# Side-chain substitutions in a minibinder against a MarR-family regulator

A helical protein surface that mixes hydrocarbon with charged and polar groups poses a double problem: a binder must shield the first from water without leaving the others unpaired. The site examined here belonged to a MarR-family DNA-binding transcriptional regulator from Bacillales, and the binder was an 84-residue miniprotein that met it with two helices.

Target sequence: MLLKEMDQAFTAAVSIGCTKLEILHHLHQNTELSQLELQRLLGLDGAAVTRHLKQLKQQQLISSRKQDQDKRFTLVSLTDIGKEELWKRTLKRRQFMEEMTSELSDSDIAALHTFIDRISDKIQ

Starting binder sequence: NSGSGGEGRREAEKALLKAILQFLREFLELYRVNREFKEARKRVKEEGEEGLEEIEETYSELARAWIQFFAAFEQVEEAAEAVQ

Backbone model:
Amino acid sequence: MLLKEMDQAFTAAVSIGCTKLEILHHLHQNTELSQLELQRLLGLDGAAVTRHLKQLKQQQLISSRKQDQDKRFTLVSLTDIGKEELWKRTLKRRQFMEEMTSELSDSDIAALHTFIDRISDKIQ
Amino acid sequence: NSGSGGEGRREAEKALLKAILQFLREFLELYRVNREFKEARKRVKEEGEEGLEEIEETYSELARAWIQFFAAFEQVEEAAEAVQ
């Protein structure tokens, strides 16, 4: 019940699927990536990556081109629209986190660190 | 086709507790990185291009932290289902 409510809140705050968001973040970090590189980074097969890329391209968030030296390789990068959308979603997720943690103090966080470490040592 | 013995249930409950602890660790990491990103963004607004490299680093850390947080949340959901 609580986990379902958290999932619904995250989905509302993100509005794009987690896998698609992960693709956009990798493209932000690496400027341009091949489909094969995305497959390795995501742990997904080529058909799954192709479907996600098609959807992102339809939303104009990414662009693709064939590599000049080998037309079998498709290279992917963020569009300006994609960069702006990723930034907007990052701000919304930051605001969501701040709202969810607004009553937590620095001492609460430090105590939680200690608590987790102590319990983890016992469980192993 | 799971066993009905107490040992299987105890192992599932232990796995759930471990998943919850990992989820809390990822929450703490996300909390830390989110604050660092907020501070880096403030510096860019005050200092301009001098802070751009730092905001790129913290942005990358924030993206990774959110991905790890979502993955940990999914693991808790899977572990909880196994207990039921």

All structures and effects on binding were computed, reflecting a structure prediction model's assessment of the interface, and none was measured. Each mutant was built on and compared with the reference, meaning the best design up to that point. Substitutions always refer to the binder.

## Helix 2 and the target's Glu22–Gln29 stretch

The E56N mutant was predicted to bind about as well as the starting design, which remained the reference. Both glutamate and asparagine only grazed target His28, suggesting that the negative charge contributed little.

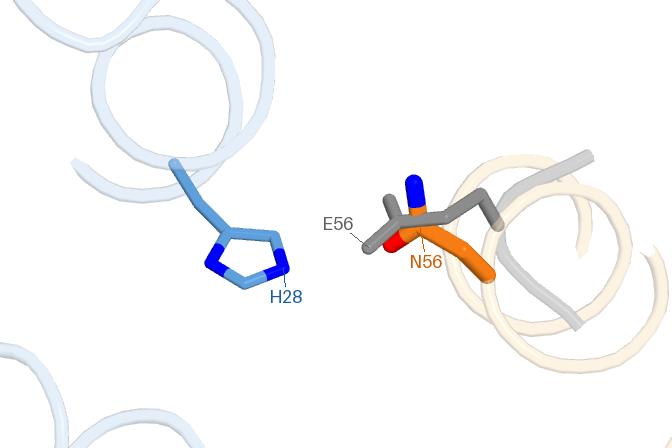
E56N beside target His28, with the old side chain in gray, the new one in orange and the target in blue. Each close-up shows one of several predicted models, with close polar atoms joined by dashes; the text counts only contacts that most of the models share.

With A71K, engagement of the target was expected to be enhanced. Alanine had made no steady contact, whereas lysine reached target Glu22 and formed a salt bridge, a plausible source of the gain. Binder Ile67 also acquired contacts with target Leu21 and His25, and binder Phe37 with target Leu91. This mutant became the reference.

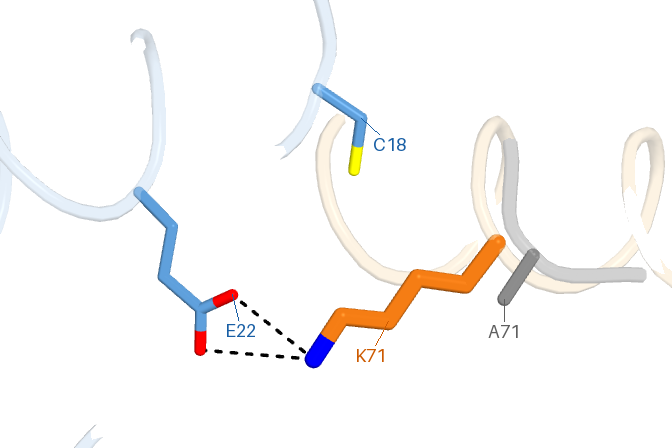
A71K with target Cys18 and Glu22.

S60N was modelled as neutral for binding and was not retained. Serine had hydrogen-bonded to target Gln29, while asparagine rested against His25 and Gln29, apparently an even exchange.

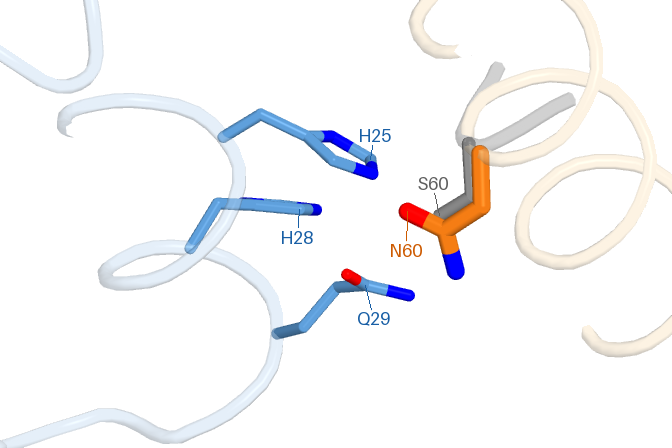
S60N with target His25, His28 and Gln29.

## The target's C-terminal helices and the face opposite helix 2

L21Q+Y31L sharply lowered predicted binding. Binder Leu21 had lain against target Ile116, Ile119 and Ser120; glutamine kept the isoleucine contacts and hydrogen-bonded to Ser120 and the Ile116 backbone. Leucine at position 31 retained target Met97 and Thr101 but lost Ile109, and binder Arg25 lost its bond to Ser120. The new hydrogen bonds may not have repaid the cost of placing an amide among hydrocarbons, although either substitution could have been responsible.

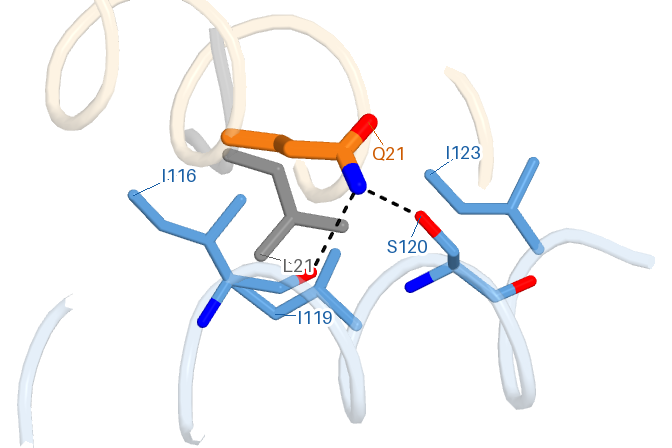
L21Q with target Ile116, Ile119, Ser120 and Ile123.

When introduced together, L28W+W66Q impaired computed binding. Tryptophan at position 28 kept target Ile109 and His113 but lost Leu112. Binder Trp66 had contacted target Phe10, Arg93 and Phe96, whereas glutamine gave up both aromatic partners and hydrogen-bonded to Arg93 and the Thr90 backbone. Poorer nonpolar packing at either site could explain the decline.

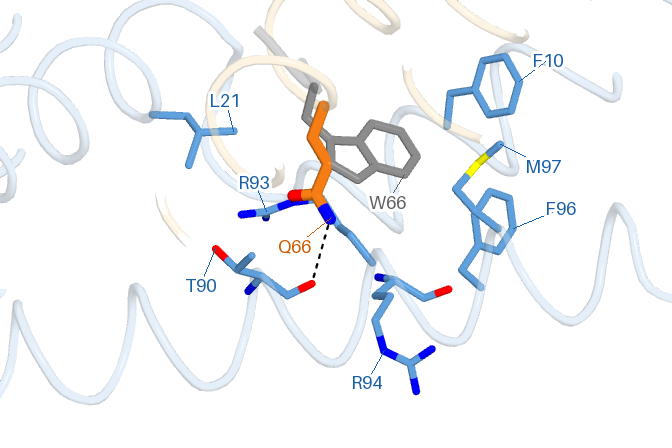
W66Q with target Phe10, Thr90, Arg93, Phe96 and their neighbours.

For L28M, the prediction was much weaker binding. Leucine had touched target Ile109, Leu112 and His113, and methionine traded Ile109 for Ile116. A compact, branched side chain may fit here better than a flexible one, but so modest a shift did not explain the size of the loss.

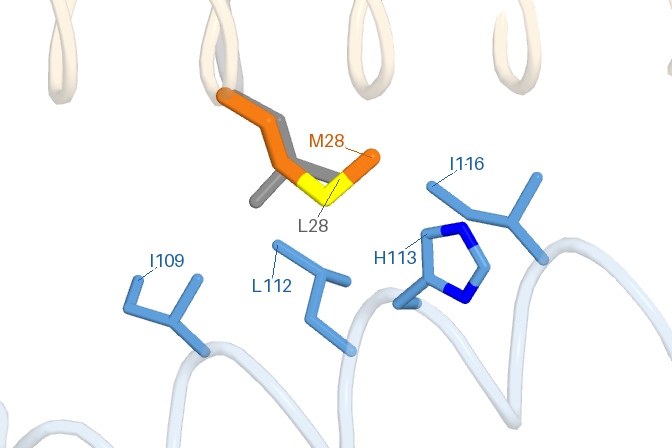
L28M with target Ile109, Leu112, His113 and Ile116.

The A63I mutant was predicted to bind more avidly than the reference and replaced it. Alanine had reached only target His25, while isoleucine also met target Leu21 and Leu86. The added hydrocarbon probably filled space between these leucines, which lie far apart in sequence.

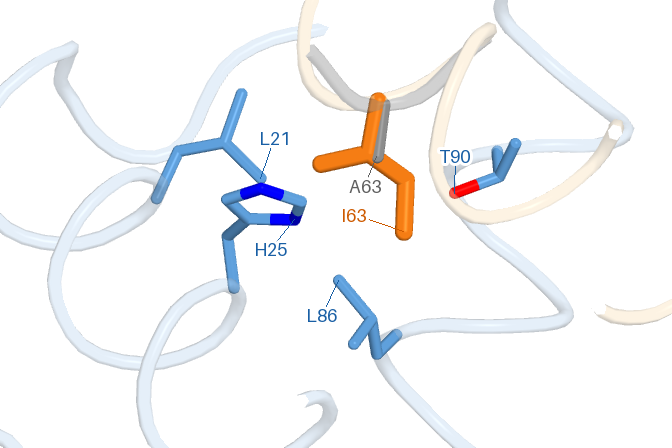
A63I with target Leu21, His25, Leu86 and Thr90.

With S60E, engagement was expected to be preserved. Glutamate hydrogen-bonded to target Gln29 as serine had, consistent with a position that accepts polar groups of varied length and charge. Serine was kept.

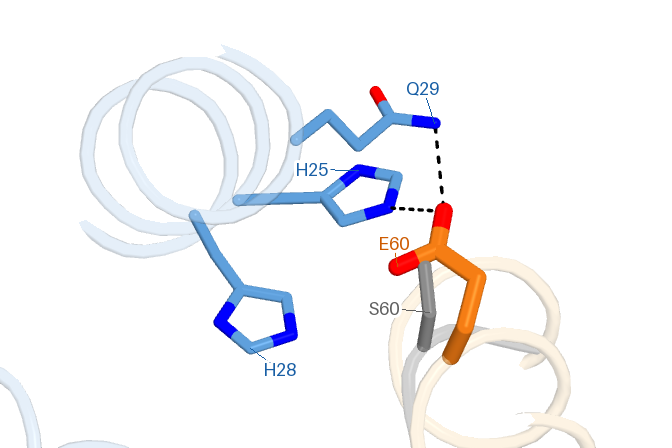
S60E with target His25, His28 and Gln29.

L21F+Y31D was modelled as strongly detrimental. Phenylalanine added target Phe115 and Ile123 to the leucine's contacts with Ile116 and Ile119. Aspartate, however, scarcely reached target Met97, Thr101 and Ile109, which tyrosine had covered. A short, charged group seems ill suited to that largely nonpolar patch, though its effect was not separated from that of the bulkier residue 21.

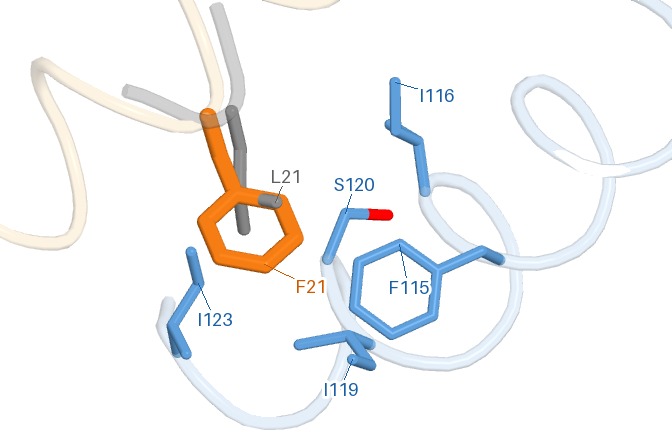
L21F with target Phe115, Ile116, Ile119 and Ile123.

Y59S+K71N lowered predicted binding. Binder Tyr59 had lain against target His28, Leu86, Trp87 and Thr90 and hydrogen-bonded to the Trp87 backbone; serine only brushed Trp87 and Thr90. Asparagine at position 71 forfeited the salt bridge to target Glu22. Both shorter side chains lost interactions, and either or both may have mattered.

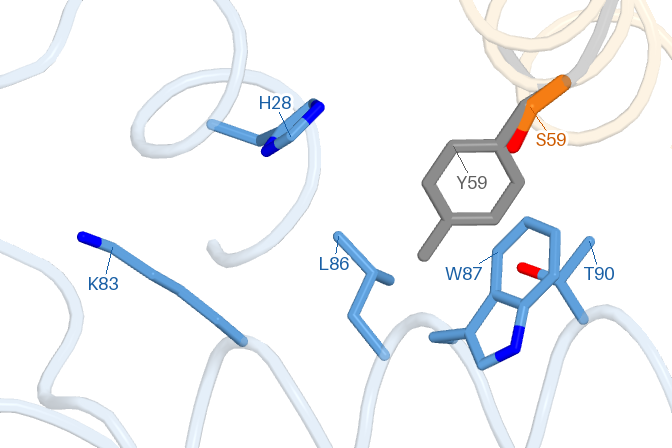
Y59S with target His28, Leu86, Trp87 and Thr90.

## The target's N-terminus and Trp87–Leu104 segment

Introducing K18G+F73H had no appreciable effect on computed binding, and the reference stood. Glycine largely relinquished the lysine's contact with target Ile123. Binder Phe73 had only skimmed target Asp7, and histidine found no steady partner. Neither original side chain appeared essential.

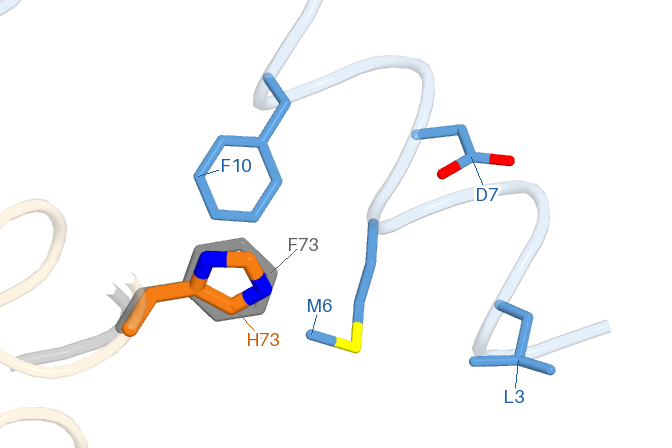
F73H with target Leu3, Met6, Asp7 and Phe10.

For N34W, the modelled result was far weaker binding. Tryptophan kept the asparagine's contacts with target Arg94 and Met97 and added Glu98. However, binder Phe27 lost target Met97 and Thr101, and binder Tyr31 also lost Met97. The large indole may have gained its own contact by displacing neighbours on the same helical face.

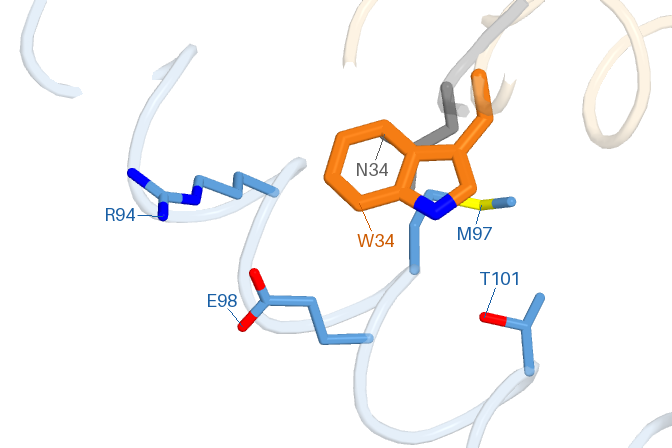
N34W with target Arg94, Met97, Glu98 and Thr101.

The R64G+F73K mutant was predicted to bind about as well as the reference and was not carried forward. Binder Arg64 had made only glancing contact with target His25 and Gln29, so glycine presumably had little to lose. Lysine at position 73 formed no steady contact despite the nearby target Asp7.

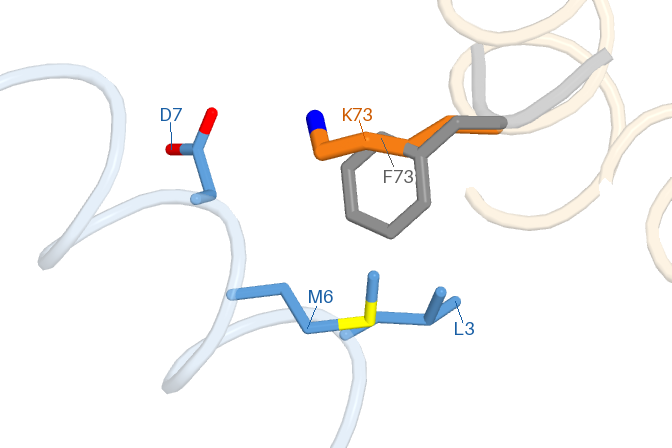
F73K with target Leu3, Met6 and Asp7.

With F73I, engagement was again expected to be preserved. The faint contact with target Asp7 disappeared and isoleucine made no lasting replacement, further suggesting that an aromatic ring was dispensable here. The reference was unchanged.

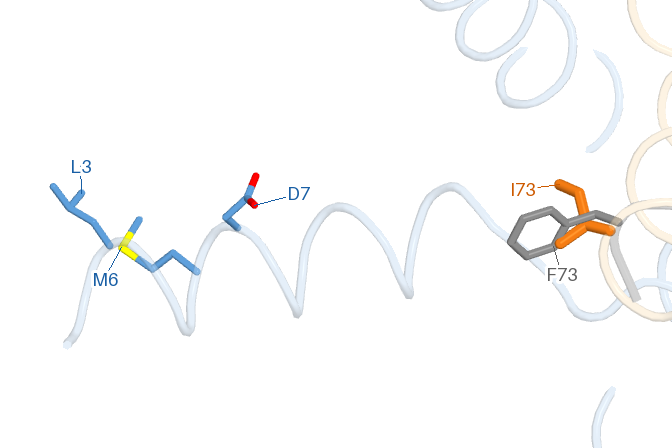
F73I with target Leu3, Met6 and Asp7.

K38I+I63F was computed to be detrimental to binding. Isoleucine at position 38 removed a salt bridge to target Glu98, and phenylalanine at position 63 kept target Leu21 and His25 but exchanged Leu86 for Glu22. Binder Phe37 also parted from target Leu91 and Arg94. The lost charge pair and a poorly fitting ring were both plausible causes.

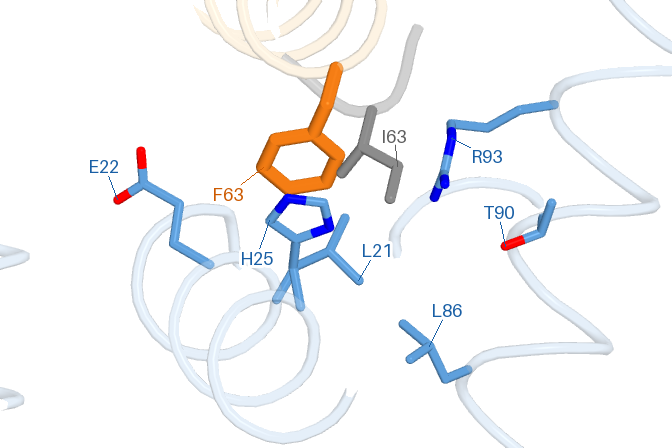
I63F with target Leu21, Glu22, His25 and Leu86.

F73M+E77K kept predicted binding steady and was not adopted. Methionine reached target Phe10. Lysine contacted target Leu3 and turned the like-charge approach of binder Glu77 to target Asp7 into a salt bridge. These contacts looked favourable and did not explain the absence of a gain.

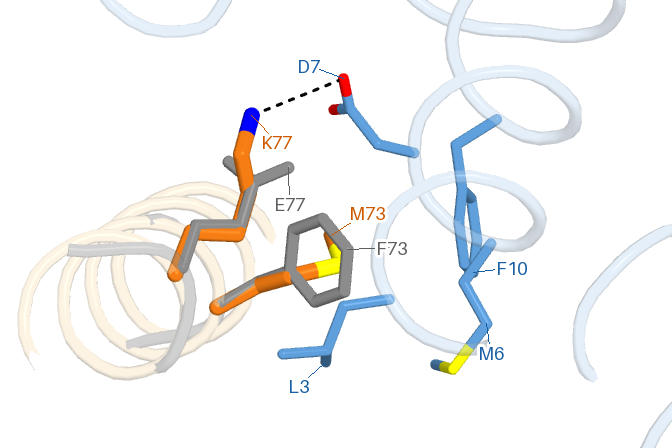
F73M+E77K with target Leu3, Met6, Asp7 and Phe10.

Introduced alone, F27E severely impaired modelled binding. Phenylalanine had sat among target Met97, Thr101, Leu104 and Leu112. The mutant could not be placed reliably on the target, so no new contacts could be assigned. This mostly hydrophobic pocket would probably offer a carboxylate little compensation for leaving water.

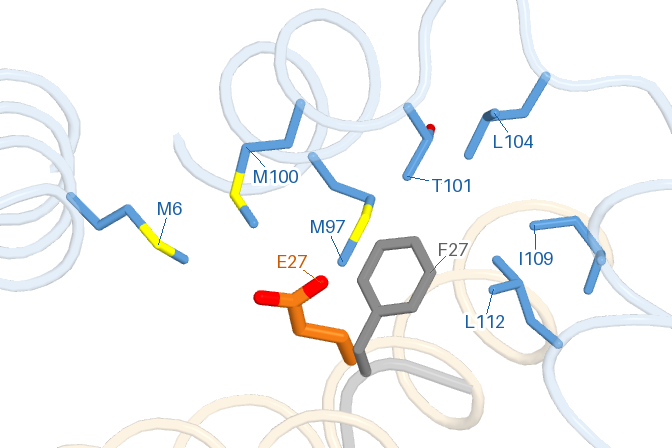
F27E with target Met97, Thr101, Leu104, Leu112 and their neighbours.

For G5S+N34Q, the prediction was essentially unchanged binding, and neither substitution was kept. Position 5 had no steady target contact in either form. Glutamine at position 34 preserved the contacts with target Arg94 and Met97, suggesting room for a slightly longer amide where tryptophan had been too bulky.

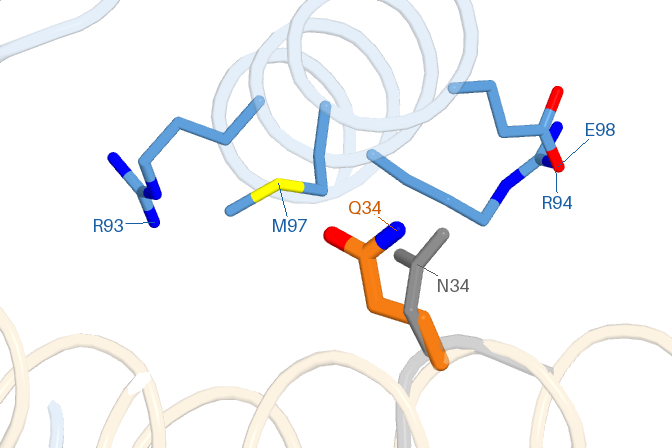
N34Q with target Arg93, Arg94, Met97 and Glu98.

The K38R+I55L mutant was predicted to bind more avidly than the reference, and both substitutions were retained. Arginine maintained the salt bridge to target Glu98, while leucine settled against target Trp87, which isoleucine had hardly reached. Binder Leu21 also gained contact with target Ile123. The benefit could have come from the guanidinium group's geometry, closer packing on the indole, or both.

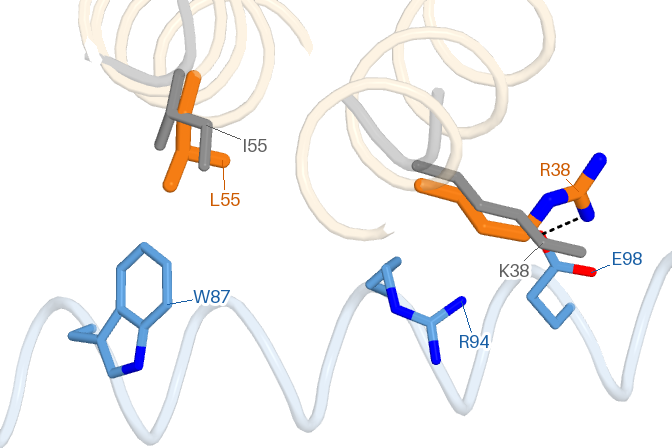
K38R+I55L with target Trp87, Arg94 and Glu98.

## The interface as a whole

The best design carried K38R+I55L+A63I+A71K. It was predicted to bind far better than the starting design, with a confidently modelled interface.

Final binder sequence: NSGSGGEGRREAEKALLKAILQFLREFLELYRVNREFREARKRVKEEGEEGLEELEETYSELIRAWIQFFKAFEQVEEAAEAVQ

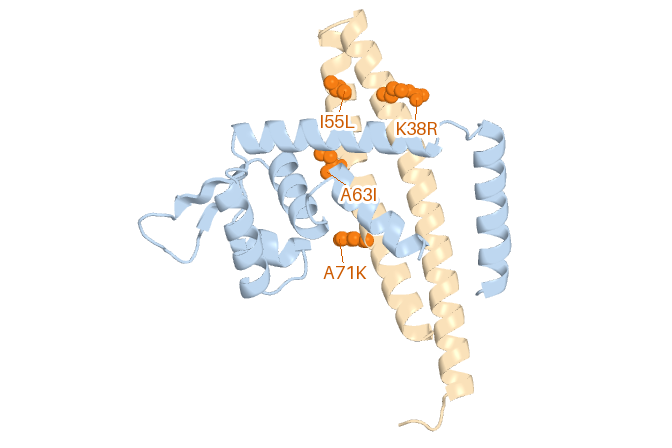
The final complex, with the target in pale blue, the binder in pale orange and side chains that differ from the start as orange spheres.

On binder helix 1, the predictions favoured a closely fitted hydrophobic face. The clearest evidence was for Phe27, in the pocket lined by target Met97, Leu104 and Leu112, and for Leu28 beside it. Binder Leu21 and Tyr31 also appeared worth keeping, although they were only changed together. Position 34 suited a modest amide, and position 38 a cation facing target Glu98.

On helix 2, the predictions favoured isoleucine at position 63, between target Leu21 and Leu86, and lysine at position 71, opposite target Glu22. Double mutants gave less direct support to binder Leu55 and the aromatic Tyr59 and Trp66. Binder positions 18, 56, 60, 64, 73 and 77 tolerated the replacements tried.

The changes to avoid, by these predictions, were a negative charge at position 27, methionine at position 28 and great bulk at position 34. Exchanging the well-packed leucines and aromatic rings for polar side chains also appeared unfavourable, even where new hydrogen bonds formed.